Biochemist: The target is the ribosomal subunit interface protein from Variovorax sp. JS1663.

Target sequence: MRQAVEIRFLGTEASPAVEAAAREKAMKLERFCGDIIACRIGIELAHKHQHQGRRFAVRIQVTVPGQELTISRVDNEDIHVALRDAFDGMRRQLEDVVRRNRDRHAGIDVAWQAQG

Starting minibinder: SEDELEELLDEIANDFADAAHNKDEEEFDKIARRRLKKEGVSVKTIRKEALKNIKYYKKLIEESKGDPGNQDLYIQYYRQMKKLYKRLKKLEQ

Structural biologist: None of these binders has been made or tested, so all structures and binding effects are predictions.

Biochemist: The first candidate is Glu7Gln+Ala17Phe+Leu73Ala. Binder Leu73 packs against the target's Arg8, Leu10 and Arg40, while Glu7 and Ala17 only graze the target. Does it gain or lose affinity?

Structural biologist: It loses a great deal of predicted affinity, and no reliable pose emerges. Alanine probably leaves a gap where leucine packed, though the bulky Phe17 could also interfere.

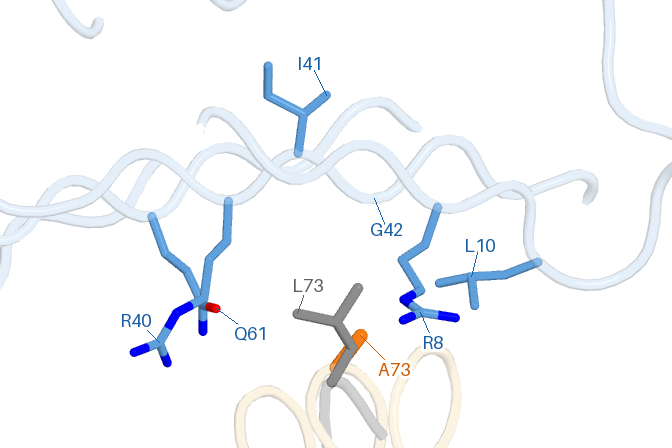
Leu73Ala overlaid on the starting pose near target Arg8, Leu10 and Arg40, with the old side chain gray, the new one orange and target residues blue. Each close-up shows one of several predicted models, with close polar atoms joined by dashes; the text follows the consensus of the predictions, so the two can differ.

Biochemist: Binder Asn14, Asp18 and Asn53 hydrogen-bond to the target's Ser72 backbone, Gln93 and Lys48, respectively. Is binding better with Asn14Ile+Asp18Asn+Asn53Gln?

Structural biologist: No, it is predicted to be worse. The pose shifts and all three bonds disappear. Ile14 packs against target Ile71, but that apparently cannot replace the polar contacts.

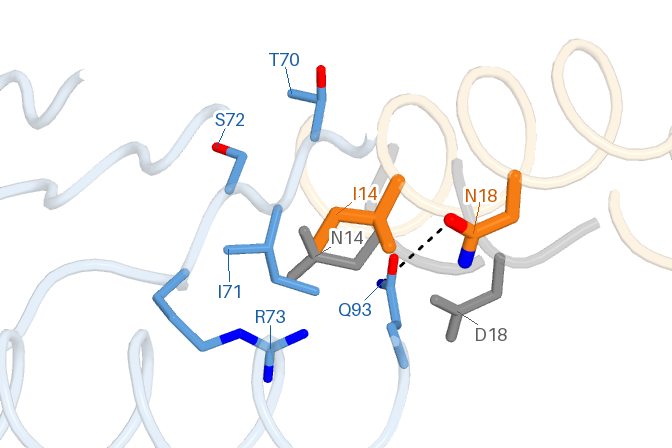
Asn14Ile and Asp18Asn near target Ile71, Ser72 and Gln93.

Biochemist: Binder Glu2 rests against target His49, and binder Asn70 bonds to the target's Phe9 backbone and packs on its Leu10. Would Glu2Asp+Asn70Met make binding worse or better?

Structural biologist: Far worse, by prediction, with no trustworthy pose. Methionine cannot reproduce the amide's hydrogen bond, and the shorter Asp2 may cost something too.

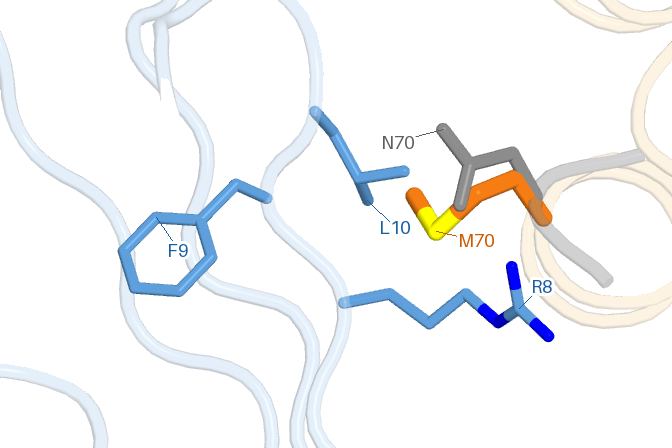
Asn70Met overlaid on the starting pose, beside target Phe9 and Leu10.

Biochemist: Does Glu7Asp+Asp10Glu+Asn14Phe improve or worsen binding? In the binder's first helix, Glu7 brushes target Asn76, Asp10 meets target Val74, and Asn14 holds the target's Ser72 backbone.

Structural biologist: It greatly worsens predicted binding, leaving the pose uncertain. Phenylalanine, like isoleucine, cannot make that backbone bond, which may explain part of the loss.

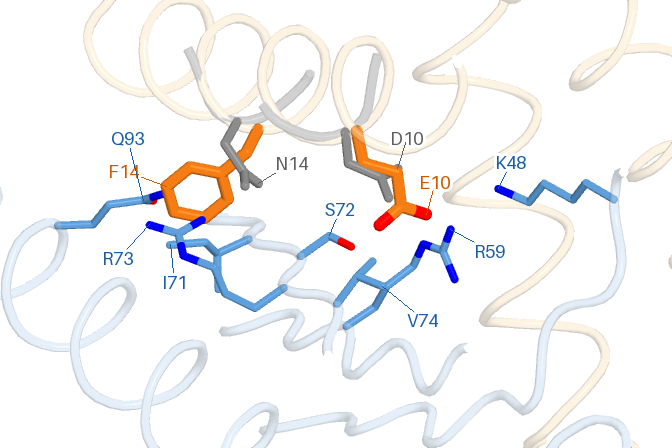
Asp10Glu and Asn14Phe overlaid on the starting pose, near target Ser72 and Val74.

Biochemist: In the binder's fourth helix, Gly69 skims target Glu6 and Arg8, and Leu73 covers target Arg8, Leu10 and Arg40. Does Gly69Tyr+Leu73Trp gain or lose affinity?

Structural biologist: It loses heavily in the prediction, with no dependable pose. Two large rings added one turn apart may crowd the interface, but I cannot blame either alone.

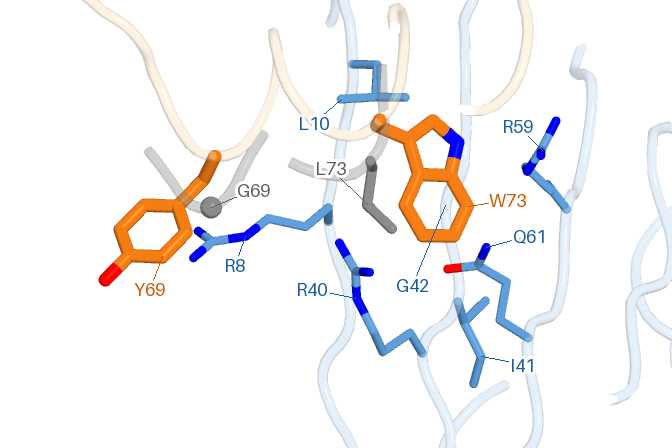
Gly69Tyr and Leu73Trp near target Arg8, Leu10 and Arg40.

Biochemist: In the binder's third helix, Glu49 hydrogen-bonds to target His49 and Tyr56 packs against target Lys48. Does Glu49Arg+Tyr56Glu bind better?

Structural biologist: No, the modelled binding is worse. The binder sits differently, with Glu56 forming a salt bridge to target Arg54 and Arg49 finding no steady partner. The new bridge seems not to repay the lost contacts.

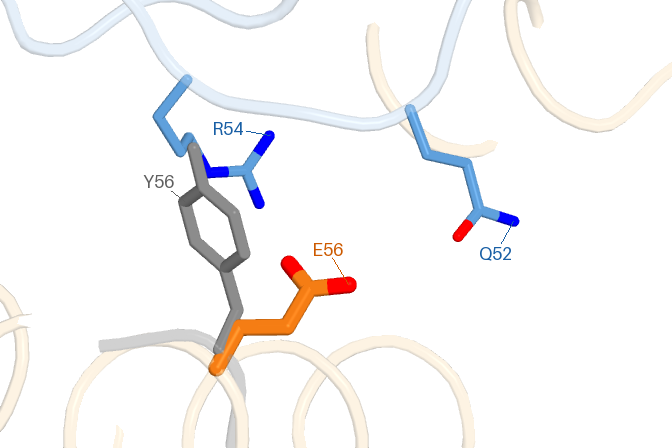
Tyr56Glu near target Gln52 and Arg54, with the old binder overlaid on the new pose.

Biochemist: Binder Glu2 lies against target His49, and Asn22 hardly reaches target Arg100. Would Glu2Asp+Asn22Asp be worse or better?

Structural biologist: Much worse, as computed, and without a credible pose. Such modest contacts don't explain so large a loss.

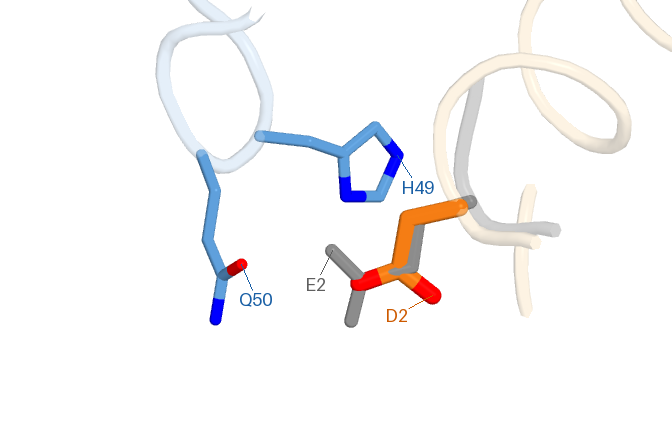
Glu2Asp overlaid on the starting pose, near target His49 and Gln50.

Biochemist: Binder Gly69 grazes target Arg8, Asn70 bonds to the target's Phe9 backbone, and Tyr74 packs on target Leu10. Does Gly69Pro+Asn70Arg+Tyr74Phe improve or worsen binding?

Structural biologist: It sharply worsens predicted binding, and the pose is unresolved. Arg70 may be repelled by target Arg8, and proline could alter the start of the helix.

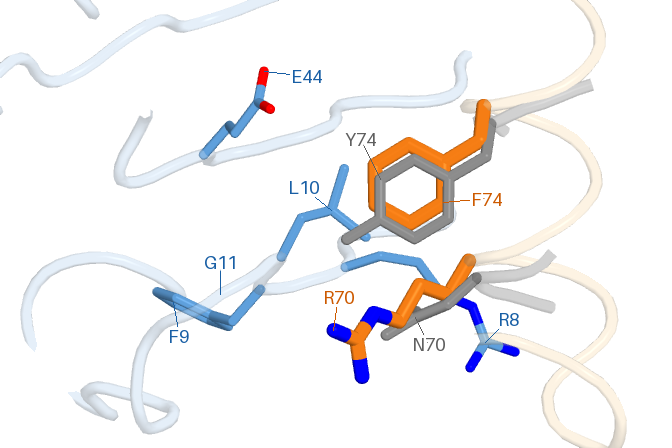
Asn70Arg and Tyr74Phe overlaid on the starting pose, near target Arg8, Phe9 and Leu10.

Biochemist: Binder His21 bonds to target Gln67 and packs on Leu69 and Gln93 there. Binder Tyr57 bonds to target Glu44, Lys48 and Arg59. Does His21Asn+Tyr57Arg gain or lose affinity?

Structural biologist: It gains predicted affinity and becomes the baseline. Asn21 stays against target Leu69 and now hydrogen-bonds to target Gln93. Arg57 forms a salt bridge with target Glu44, despite the like charge of target Arg59 nearby. Either new polar pairing could account for the gain.

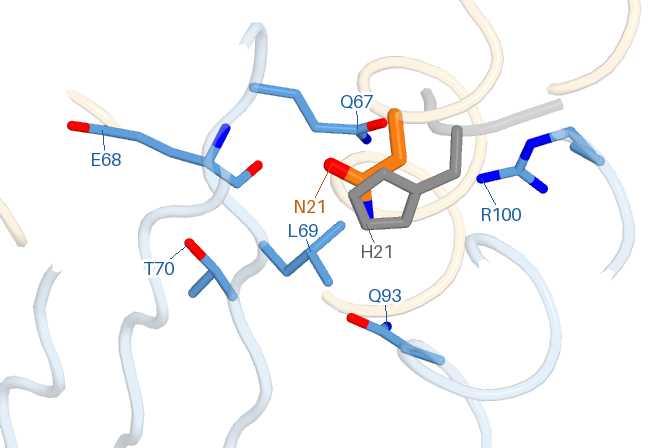
His21Asn among target Gln67, Leu69, Thr70 and Gln93.

Biochemist: Binder Asp72 forms a salt bridge with target Arg40, and Tyr74 leans on target Leu10. Is binding better with Asp72Glu+Tyr74Ile?

Structural biologist: No, it is predicted to be far worse, with no convincing pose. The longer acid may misplace the charge, or isoleucine may pack less well than the ring.

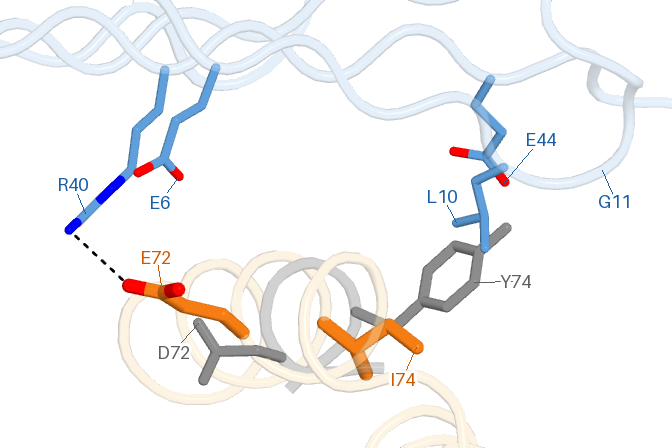
Asp72Glu and Tyr74Ile near target Leu10 and Arg40.

Biochemist: Binder Glu2 and Glu6 now both bond to target His49, and Tyr77 packs against target Leu10 and Arg59. Would Glu2Asp+Glu6Asp+Tyr77Ser be worse or better?

Structural biologist: Far worse in the model, which settles on no pose. Shorter acids may fall short of the histidine, and serine gives up most of the ring's packing surface.

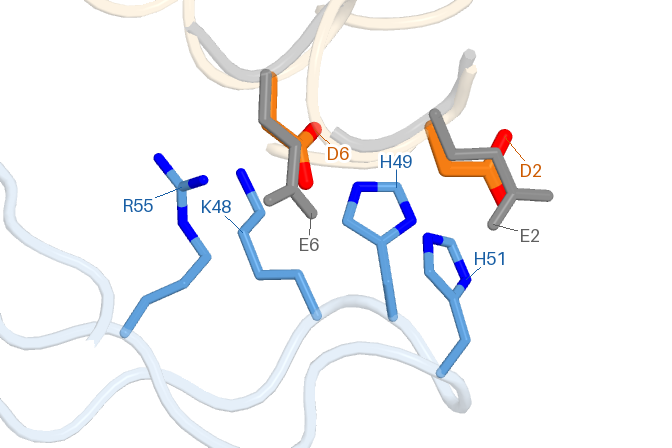
Glu2Asp and Glu6Asp overlaid on the baseline pose, near target Lys48 and His49.

Biochemist: Binder Leu73 packs on target Arg8, Leu10 and Arg40, Gln76 bonds to target Gln61, and Tyr77 covers target Leu10 and Arg59. Does Leu73Trp+Gln76Ser+Tyr77Met improve or worsen binding?

Structural biologist: It improves predicted binding, so this is the new baseline. Trp73 keeps leucine's partners and spreads over the target's Ile41, Gly42, Arg59, Ile60 and Gln61. Ser76 preserves the bond to Gln61 and Met77 packs on Arg59, though Arg57 loses its salt bridge.

Target Gly42 has no side chain, which plausibly leaves room for a broad ring. Tryptophan fared badly alongside Tyr69, so it may need the smaller neighbors it has here.

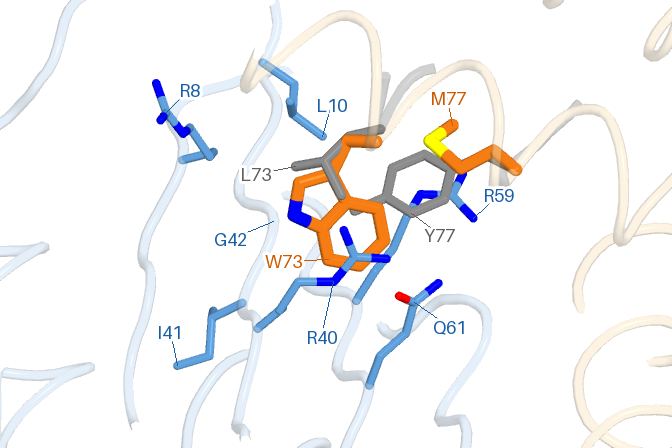
Leu73Trp and Tyr77Met near target Leu10, Arg40, Gly42 and Arg59.

Biochemist: Binder Lys23 and Lys52 have no steady partners, while Asn70 bonds to the target's Phe9 backbone. Does Lys23Tyr+Lys52Glu+Asn70Asp gain or lose affinity?

Structural biologist: It loses predicted affinity. Asp70 trades the backbone bond for a salt bridge with target Arg8, Tyr23 only brushes the target, and Glu52 stays free. Binder Asn21 also loses a bond to the target's Thr70 backbone, so the cause is unclear.

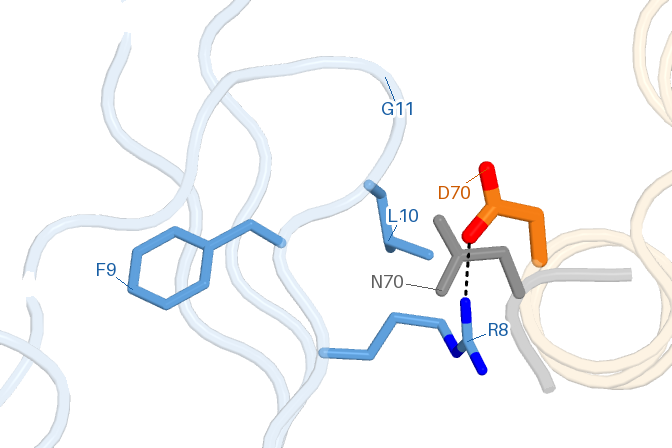
Asn70Asp beside target Arg8, Phe9 and Leu10.

Biochemist: Binder Asn21 now bonds to target Gln67, Thr70 and Gln93, and Trp73 lies across the target's strands. Does Asn21His+Trp73Ala bind better?

Structural biologist: No, far worse by prediction, with no reliable pose. The starting design accommodates His21, so I mainly suspect the missing ring, although the pair isn't separated.

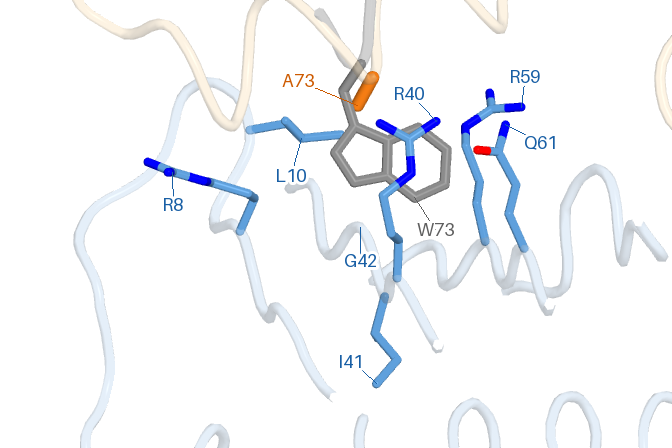
Trp73Ala overlaid on the baseline pose, near target Arg40, Gly42 and Arg59.

Biochemist: Binder Ile54 makes no lasting target contact, and Asn70 holds the target's Phe9 backbone. Would Ile54Leu+Asn70Asp be worse or better?

Structural biologist: The prediction is worse. Leu54 stays off the target, while Asp70 pairs with target Arg8 and bonds to the target's Gly11 backbone. Aspartate lacks asparagine's hydrogen-bond donor, and the lost Phe9 bond probably outweighs these additions.

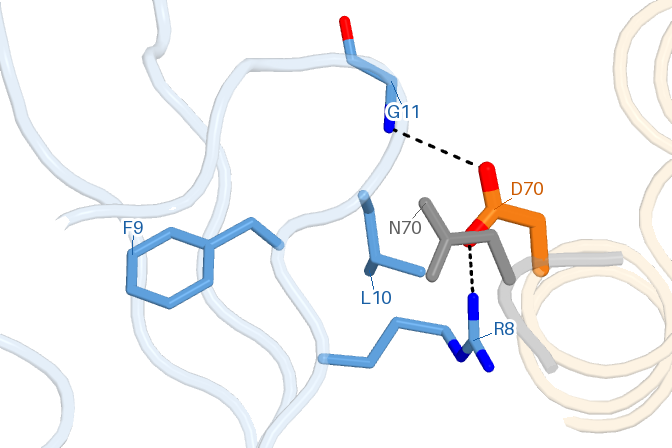
Asn70Asp near target Arg8, Phe9 and Gly11.

Biochemist: Binder Asp67, in a loop, forms a salt bridge with target Arg8, near Asn70's bond to target Phe9. Does Asp67Ser+Asn70Asp improve or worsen binding?

Structural biologist: It worsens computed binding. Asp70 takes over the bridge and Ser67 scarcely reaches the arginine. Moving the charge apparently doesn't compensate for the missing backbone bond.

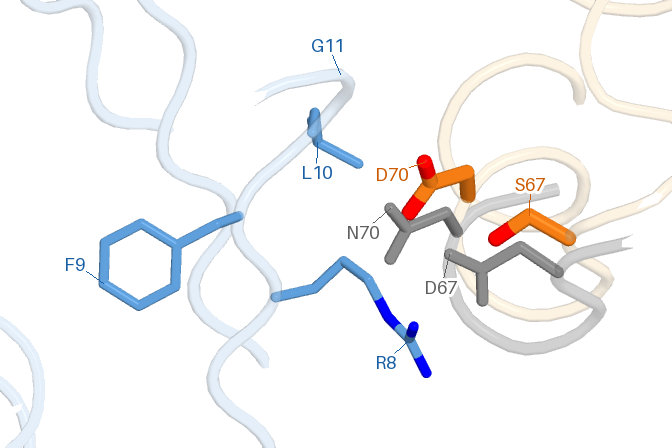
Asp67Ser and Asn70Asp near target Arg8 and Phe9.

Biochemist: Binder Glu6 and Ala13 lightly touch target Lys48 and Ser72, while Asn21 bonds to target Gln67, Thr70 and Gln93. Does Glu6His+Ala13Asn+Asn21Leu gain or lose affinity?

Structural biologist: It suffers a large predicted loss. His6 and Asn13 find no steady partners, and Leu21 merely packs on target Gln93. Binder Asn14 and Asn70 also lose their bonds to the target backbone, suggesting that removing the polar network at position 21 may loosen the wider interface.

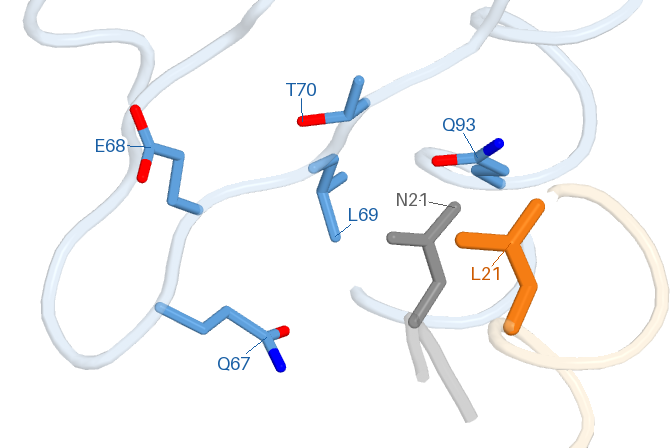
Asn21Leu near target Gln67, Thr70 and Gln93.

Biochemist: Which design is best overall?

Structural biologist: The one carrying His21Asn+Tyr57Arg+Leu73Trp+Gln76Ser+Tyr77Met. It is predicted to bind far better than the start, with a confidently modelled interface.

Final sequence: SEDELEELLDEIANDFADAANNKDEEEFDKIARRRLKKEGVSVKTIRKEALKNIKYRKKLIEESKGDPGNQDWYISMYRQMKKLYKRLKKLEQ

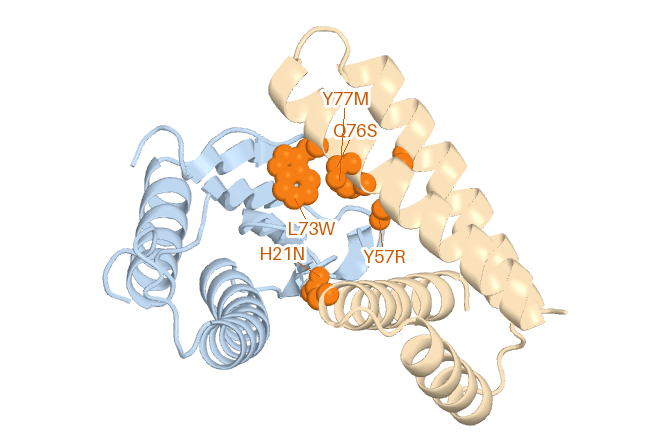
The final complex, with the target pale blue, the binder pale orange and the substituted side chains as orange spheres.

Biochemist: What does this target want from a binder?

Structural biologist: The predictions favor a broad aromatic at binder position 73, lying over target Gly42 and the surrounding arginines, with compact neighbors at 69 and 76. Beside it, Tyr74 packs on target Leu10, Met77 packs on target Arg59, and Ser76 bonds to target Gln61.

They also favor binder asparagines at 14, 21 and 70, which hydrogen-bond to the target backbone at Ser72, Thr70 and Phe9. Binder aspartates at 10, 67 and 72 pair with the target's Lys48, Arg8 and Arg40, respectively, and Asp18 bonds to target Gln93.

They disfavor hydrophobic replacements for those asparagines, a charge at 70, alanine at 73, bulk at both 69 and 73, and aspartate at 2. Every candidate combines substitutions, so each of these preferences is an inference.